Nanobody variants against a DsrE/DsrF-like protein

The target is a DsrE/DsrF-like family protein from Alteromonas. The site combines helical residues, including Asp35, Tyr38, Leu42, Ser70 and Asp74, with strand residues Phe68 and Pro86 and loops around Pro8 and from Gly77 to Ile84.

Target sequence: MLITISTPILSTEYKQLIEATYEQSTSTYVVFVGDGVYAPALNTAFFERLANTVKSTVKDKSTLNLSFLSTDADTRGANLPEHINPISHKELAAISAKNQHWIPLS

Starting nanobody: ELQLVESGGGLVQAGGSLTVSCAASGFTRQKSYTHWSRQAPGKERELVATITHDGERYYADTVKGRFTISRDNAKNTLYLQMNSLKPEDTAMYYCARRNNGSGRGKYWGQGTQVTVSG

The predicted pose of the binder on its target:
């Protein structure tokens, strides 16, 4: 499952959707793009909760990958936490190609 | 080549107002001045406010309704208007500039100190 986030502020509904997707999918990719590169910093309690949930989950459960487009962060001067991985446009395309379902949150 | 200078900080009483600014010198692209961050003593740096390419404005919950970010593209200047200031707003305030291409760069500029007493 691929979720792209292009908005800096996540509504309660978007947060619930991300959590439900992680709980119901074997593999979830969350990629911050565009102005969404500000979302980790503007929703810190939520993303800390997600990171703790992943750490406390048994290995045979869902996986969660947090990534961001490095060029979008660079042009904005945004700083992202170490646990959110920088990726290129090519890497995003590869992630998109291997996921049957894509949920854009804008 | 690009230098950012934060200014306008100072000592203010709780409930007061203050505007900080960030001026660019040298060659710059306007989009490189898109947010304010702050760092209080003993705390991690946090994002305070951002203005997007389309001019949409977003704020951390701790400042929403009290702070206003704005940009004057003709002057290459980013502003943060701070109203109803609280002691918890005491911090060094930084404007952002372009990172080192990994999204894990240093904030540029010396910052401007805001101290809220009372």
């Amino acid at each position: 499952m691929l979720i792209t986030i292009s908005t800096p502020i996540l509504s309660t509904e978007y947060k619930q959707l991300i959590e439900a997707t992680y709980e119901q999918s074997t593999s979830t990719y969350v990629v911050f793009v565009g102005d969404g590169v500000y979302a980790p910093a503007l929703n810190t309690a939520f993303f800390e909760r997600l990171a703790n949930t992943v750490k406390s989950t048994v290995k045979d459960k869902s996986t969660l990958n947090l990534s961001f487009l490095s060029t979008d962060a660079d042009t904005r001067g945004a700083n992202l936490p170490e646990h959110i991985n920088p990726i290129s446009h090519k890497e995003l395309a590869a992630i998109s190609a291997k996921n049957q379902h894509w949920i854009p949150l804008s | 080549e690009l230098q950012l200078v934060e200014s306008g900080g100072g000592l203010v009483q709780a409930g007061g107002s203050l505007t900080v600014s960030c001026a660019a010198s040298g060659f710059t692209r306007q989009k490189s001045y898109t947010h304010w961050s702050r760092q209080a003593p003993g705390k991690e740096r946090e994002l305070v406010a951002t203005i997007t390419h389309d001019g949409e404005r977003y704020y951390a919950d701790t400042v929403k309704g009290r702070f206003t970010i704005s940009r004057d593209n003709a002057k290459n200047t980013l502003y943060l208007q701070m109203n109803s200031l609280k002691p918890e707003d005491t911090a060094m305030y930084y404007c952002a500039r372009r990172n080192n291409g990994s999204g894990r760069g240093k904030y540029w500029g010396q910052g401007t100190q805001v101290t809220v007493s009372g």

All structures and effects on binding are computed, and none has been tested by experiment. Numbering runs sequentially along each chain, without an antibody scheme, and mutations are always in the binder.

1. Q: What happens with glutamate in place of Tyr58 (CDR2) and tyrosine in place of Arg98 (CDR3)? Tyr58 rests on target Pro8 and Ile9, and Arg98 forms a salt bridge with target Asp74. A: The modelled interface deteriorates relative to the start, leaving no reliable pose. Lost packing or lost charge pairing could be responsible.

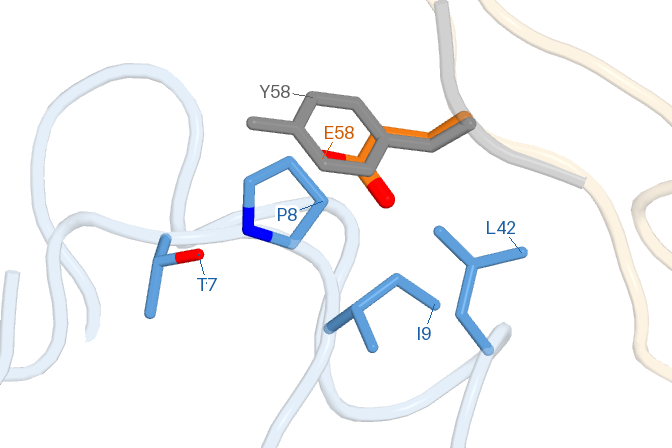
Glutamate replacing Tyr58 near target Pro8 and Ile9, with the old side chain gray, the new orange and target residues blue. Only one of the repeated predictions is pictured each time, with dashes for its possible hydrogen bonds; the description keeps to bonds found in a majority of the models.

2. Q: What about valine in place of Gly103 (CDR3), whose backbone hydrogen-bonds to that of target Leu80? A: The calculation disfavors it. New contacts are uncertain, but the loop may need glycine's flexibility.

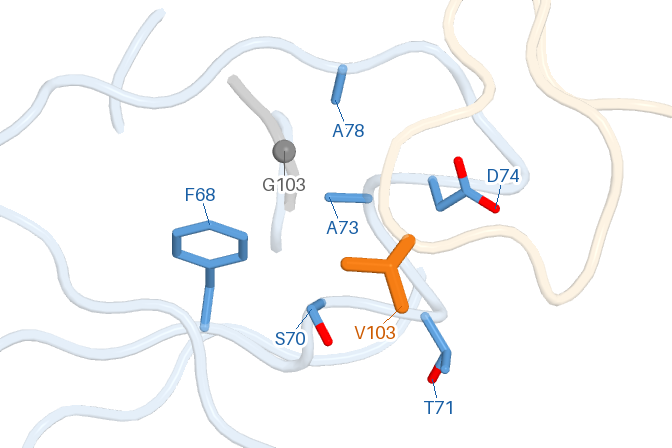
Valine replacing Gly103 near target Phe68 and Asp74.

3. Q: How does histidine fare in place of Thr52 (CDR2), which lies against target Asp35? A: It is predicted to destabilize the complex. The ring has no dependable placement and may be too bulky.

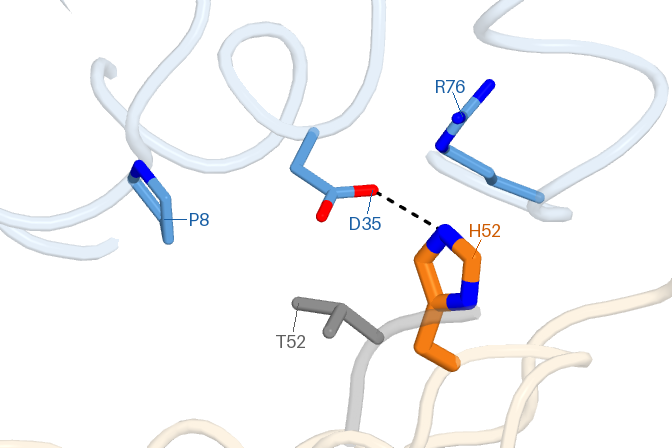
Histidine replacing Thr52 near target Asp35 and Arg76.

4. Q: What if CDR3 has serine in place of Arg98 and isoleucine in place of Ser102? Arg98 pairs with target Asp74, while Ser102 grazes target Phe68, Ser70 and Pro86. A: The pair is disfavored by the calculation, and its pose is unresolved. Losing the salt bridge may contribute.

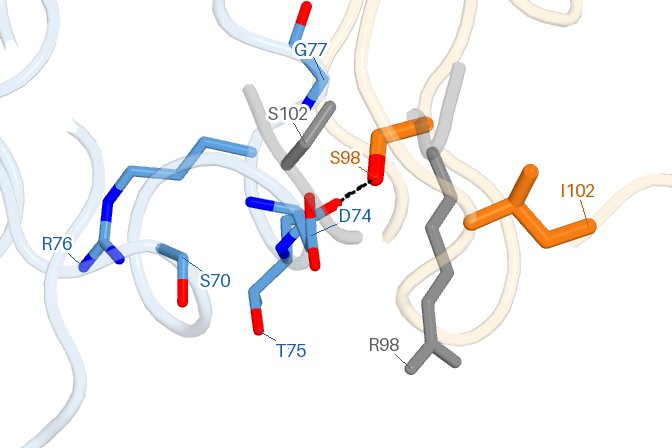
Serine replacing Arg98 and isoleucine replacing Ser102 near target Ser70 and Asp74.

5. Q: What does methionine do in place of Thr34 (CDR1), which just reaches target Tyr38? A: The modelled interface deteriorates. No trustworthy pose emerges, and so faint an original contact explains little.

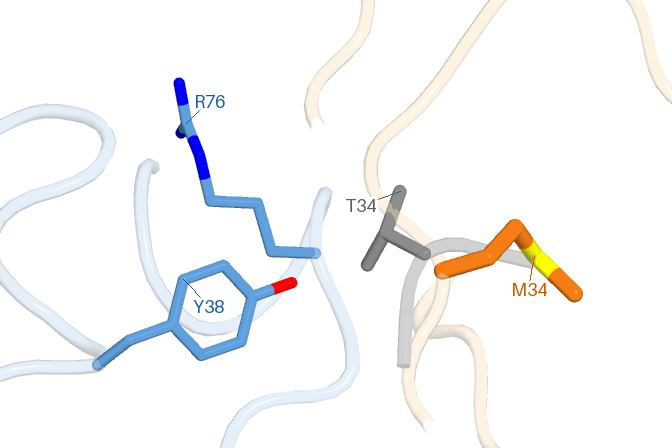
Methionine replacing Thr34 near target Tyr38 and Arg76.

6. Q: And valine in place of Asn100 (CDR3), which brushes target Asp74? A: Valine is predicted to destabilize the complex. Its contacts are unclear, though a branched, nonpolar side chain might disturb the loop.

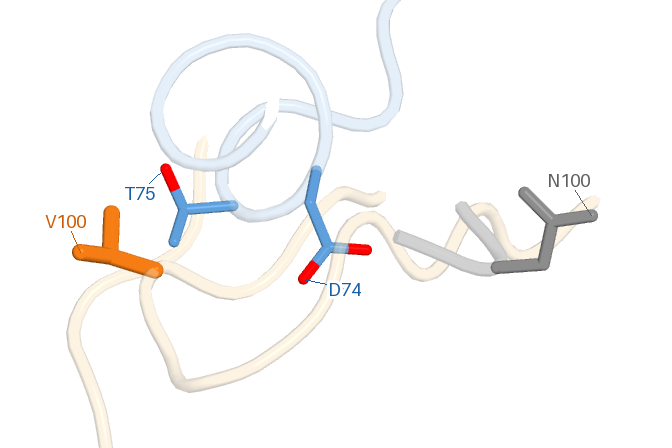
Valine replacing Asn100 near target Asp74 and Thr75.

7. Q: What follows from glutamate in place of His53 (CDR2) and threonine in place of Asn99 (CDR3)? His53 skims target Asp35. Asn99 contacts target Gly77 and hydrogen-bonds to the target backbone at Asp74 and Ala78. A: The calculation disfavors the combination and cannot place it securely. Charge repulsion or disrupted hydrogen bonds could explain this.

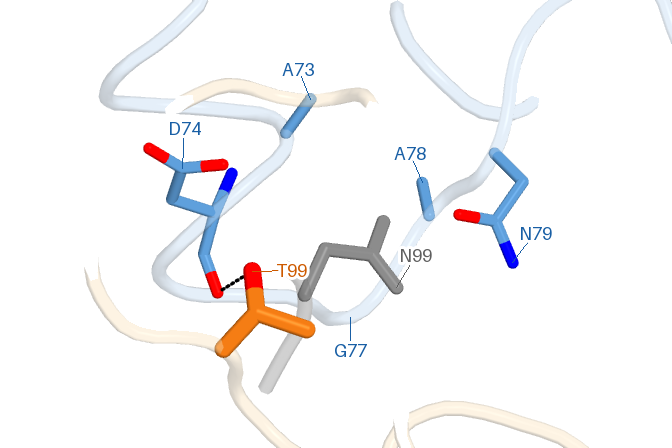
Threonine replacing Asn99 near target Asp74, Gly77 and Ala78.

8. Q: What about leucine alone in place of His53, at the edge of target Asp35? A: The modelled interface deteriorates. The pose is uncertain, and histidine's marginal contact offers no clear reason.

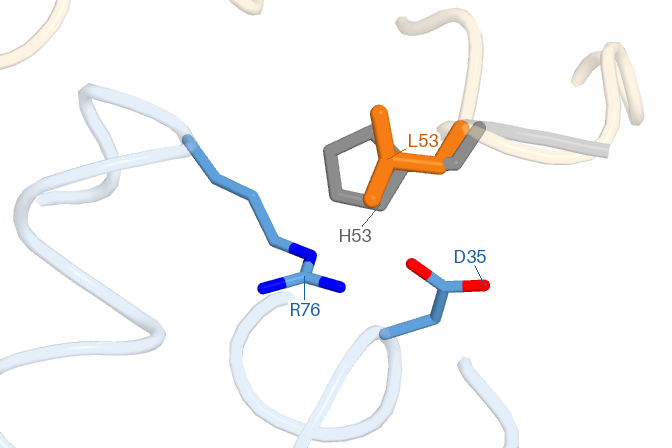
Leucine replacing His53 near target Asp35 and Arg76.

9. Q: How does CDR3 take arginine in place of Asn99 and proline in place of Gly103? The original backbones hydrogen-bond to target Asp74 and Leu80, respectively. A: Together they are predicted to destabilize the complex. No firm pose results; arginine's bulk or proline's rigidity may upset the backbone pairing.

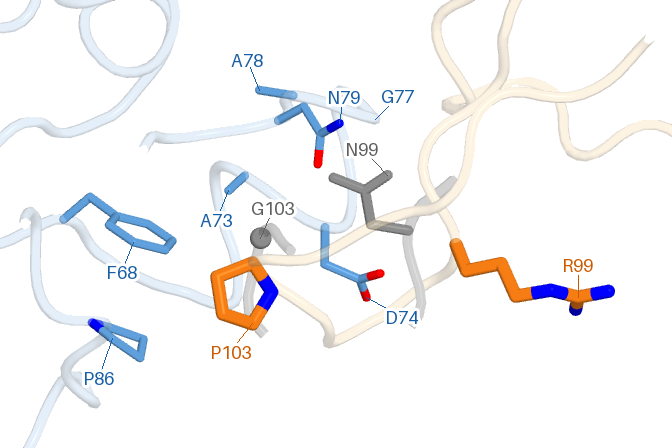
Arginine replacing Asn99 and proline replacing Gly103 near target Asp74 and Ala78.

10. Q: What of aspartate in place of Lys31 (CDR1) and valine in place of Ser102? Lys31 has no consistent target partner, and Ser102 lightly touches target Phe68, Ser70 and Pro86. A: This pair is disfavored by the calculation. With its pose unsettled, contacts do not explain why.

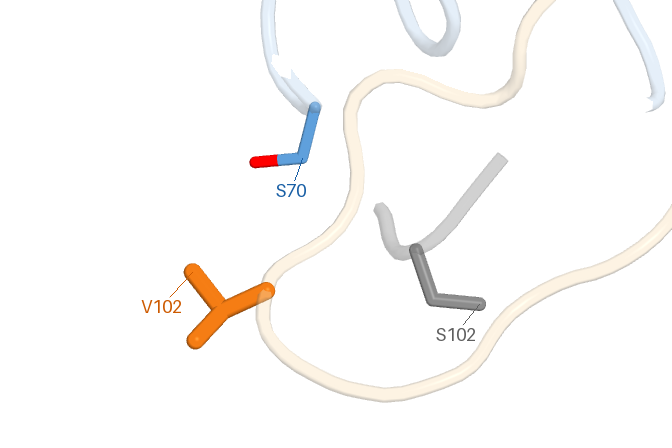
Valine replacing Ser102 near target Ser70.

11. Q: How does valine fare in place of Thr50 (CDR2), which sits against target Tyr38? A: The modelled interface improves, making this the best design so far. Val50 keeps that contact, and exchanging a hydroxyl for a methyl probably suits the aromatic ring while preserving shape.

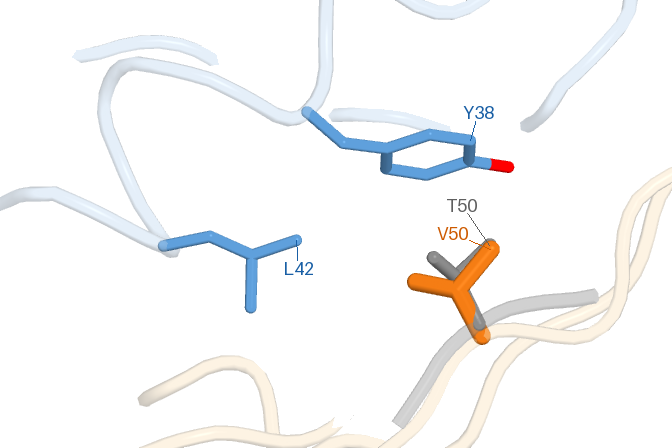
Valine replacing Thr50 near target Tyr38 and Leu42.

12. Q: With Val50 carried forward, what does serine do in place of Arg104 (CDR3)? Arginine forms a salt bridge with target Glu82 and hydrogen-bonds to the target backbone at Pro81, Glu82 and Ile84. A: The calculation strongly disfavors it. Serine cannot be placed with confidence and is probably too short to make those bonds.

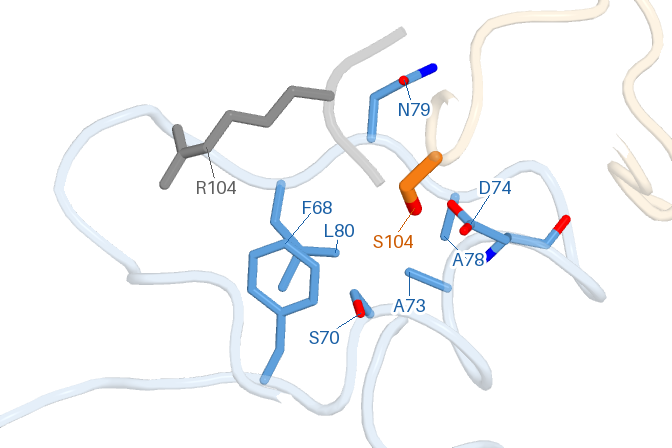
Serine replacing Arg104 near target Phe68, Asn79 and Leu80.

13. Q: And glutamine in place of Gly103, whose backbone now hydrogen-bonds to target Asp74? A: The modelled interface deteriorates sharply, with no dependable pose. As with valine, the turn may be unable to accommodate a side chain.

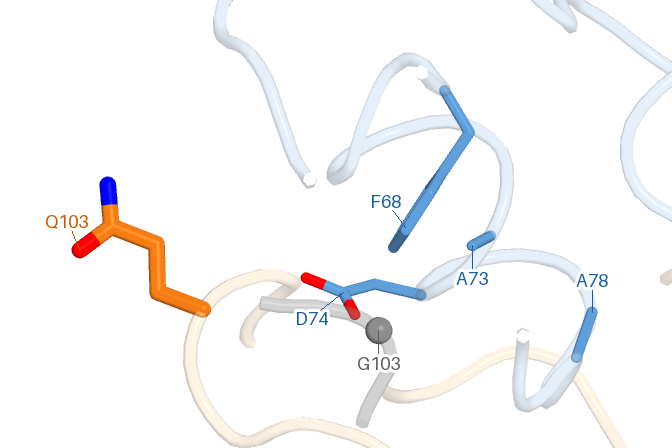
Glutamine replacing Gly103 near target Phe68 and Asp74.

14. Q: What about asparagine in place of Ser102, which now rests on target Pro86? A: It is predicted to stabilize the complex and joins Val50 in the best design so far. Asn102 lies against target Ser70, and its backbone hydrogen-bonds to target Asp74. Elsewhere, binder Tyr33 meets target Thr75, and binder His35 and Arg104 gain hydrogen bonds to target Tyr38 and the Leu80 backbone, respectively. Binder Asn99 loses its bond to target Ala78. The longer polar side chain may help reseat the loop.

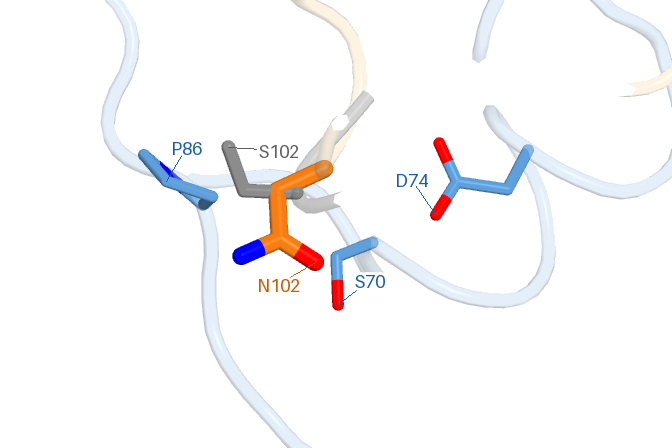
Asparagine replacing Ser102 near target Ser70, Asp74 and Pro86.

15. Q: What happens with leucine in place of Arg104? Arginine now leans on target Phe68 and bonds to the target backbone at Leu80, Pro81, Glu82 and Ile84. A: Leucine is predicted to destabilize the complex greatly. Its contacts are uncertain, but hydrophobic bulk apparently cannot replace arginine's hydrogen-bond donors.

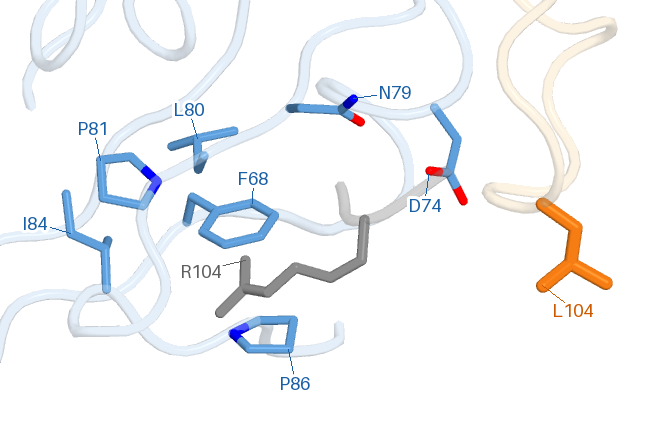
Leucine replacing Arg104 near target Phe68, Leu80 and Ile84.

16. Q: What of isoleucine in place of Tyr58 and aspartate in place of Asn99? Tyr58 covers target Pro8, Ile9 and Leu42, while Asn99 pairs backbones with target Asp74. A: The calculation heavily disfavors the pair and finds no reliable pose. Removing the ring or adding negative charge near target Asp74 could be the cause.

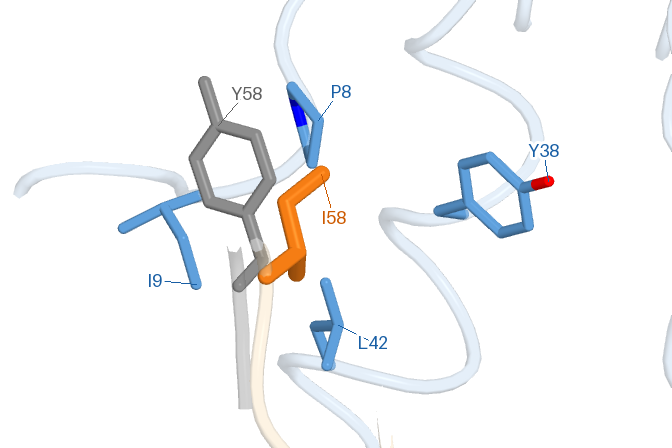
Isoleucine replacing Tyr58 near target Pro8, Ile9 and Leu42.

17. Q: How does arginine fare in place of both Tyr33 (CDR1) and Tyr58? The first contacts target Thr75 and Arg76, the second target Pro8, Ile9 and Leu42. A: The modelled interface deteriorates severely. The pose is unresolved, but positive charge plausibly suits neither target Arg76 nor the nonpolar patch.

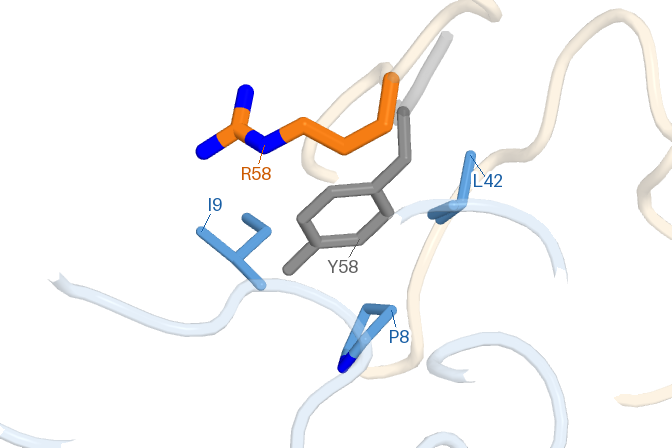
Arginine replacing Tyr58 near target Pro8, Ile9 and Leu42.

18. Q: What follows from phenylalanine in place of Tyr58 and threonine in place of Arg97 (CDR3)? Tyr58 covers that same patch, and Arg97 grazes target Gly77. A: The calculation favors the pair, and both are kept. Phe58 rests on target Pro8 and Ile9, while Thr97 only brushes target Arg76 and Gly77. The ring seems sufficient without its hydroxyl, although neither mutation can be credited alone.

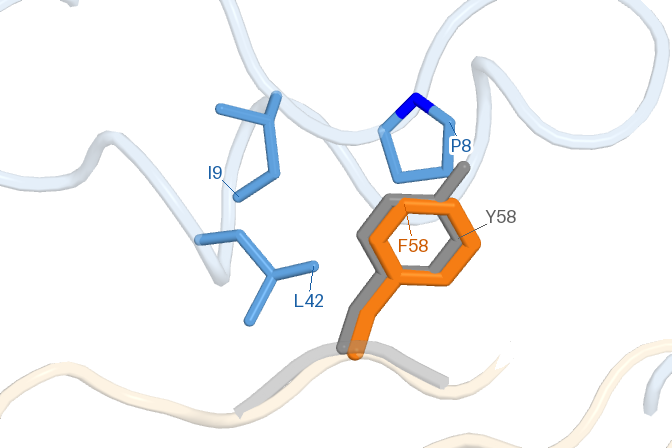
Phenylalanine replacing Tyr58 near target Pro8, Ile9 and Leu42.

The best design overall carries Val50, Phe58, Thr97 and Asn102. The calculation strongly favors it over the start and models its interface with confidence.

Final sequence: ELQLVESGGGLVQAGGSLTVSCAASGFTRQKSYTHWSRQAPGKERELVAVITHDGERFYADTVKGRFTISRDNAKNTLYLQMNSLKPEDTAMYYCATRNNGNGRGKYWGQGTQVTVSG

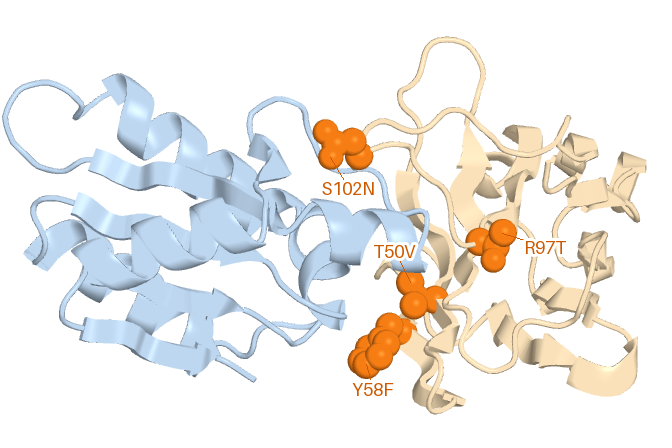
The final complex, with the target pale blue, the binder pale orange and side chains that differ from the start as orange spheres.

What does this target want from a binder? The predictions favor nonpolar side chains, binder Leu47 and Val50, against target Tyr38, which also hydrogen-bonds to binder His35. They favor compact Thr52 beside target Asp35 and apparently an aromatic ring at binder position 58 over target Pro8 and Ile9, though that position is never varied alone.

In CDR3, they favor backbone hydrogen bonds to target Asp74, a polar Asn102 bonding to target Ser70, glycine at 103, and Arg104 reaching the backbone of the target loop from Leu80 to Ile84. The clearest changes to avoid, as modelled, are replacing Arg104 and adding a side chain at 103. Paired mutations also suggest, less firmly, retaining binder Arg98 and Asn99 and keeping charge away from position 58.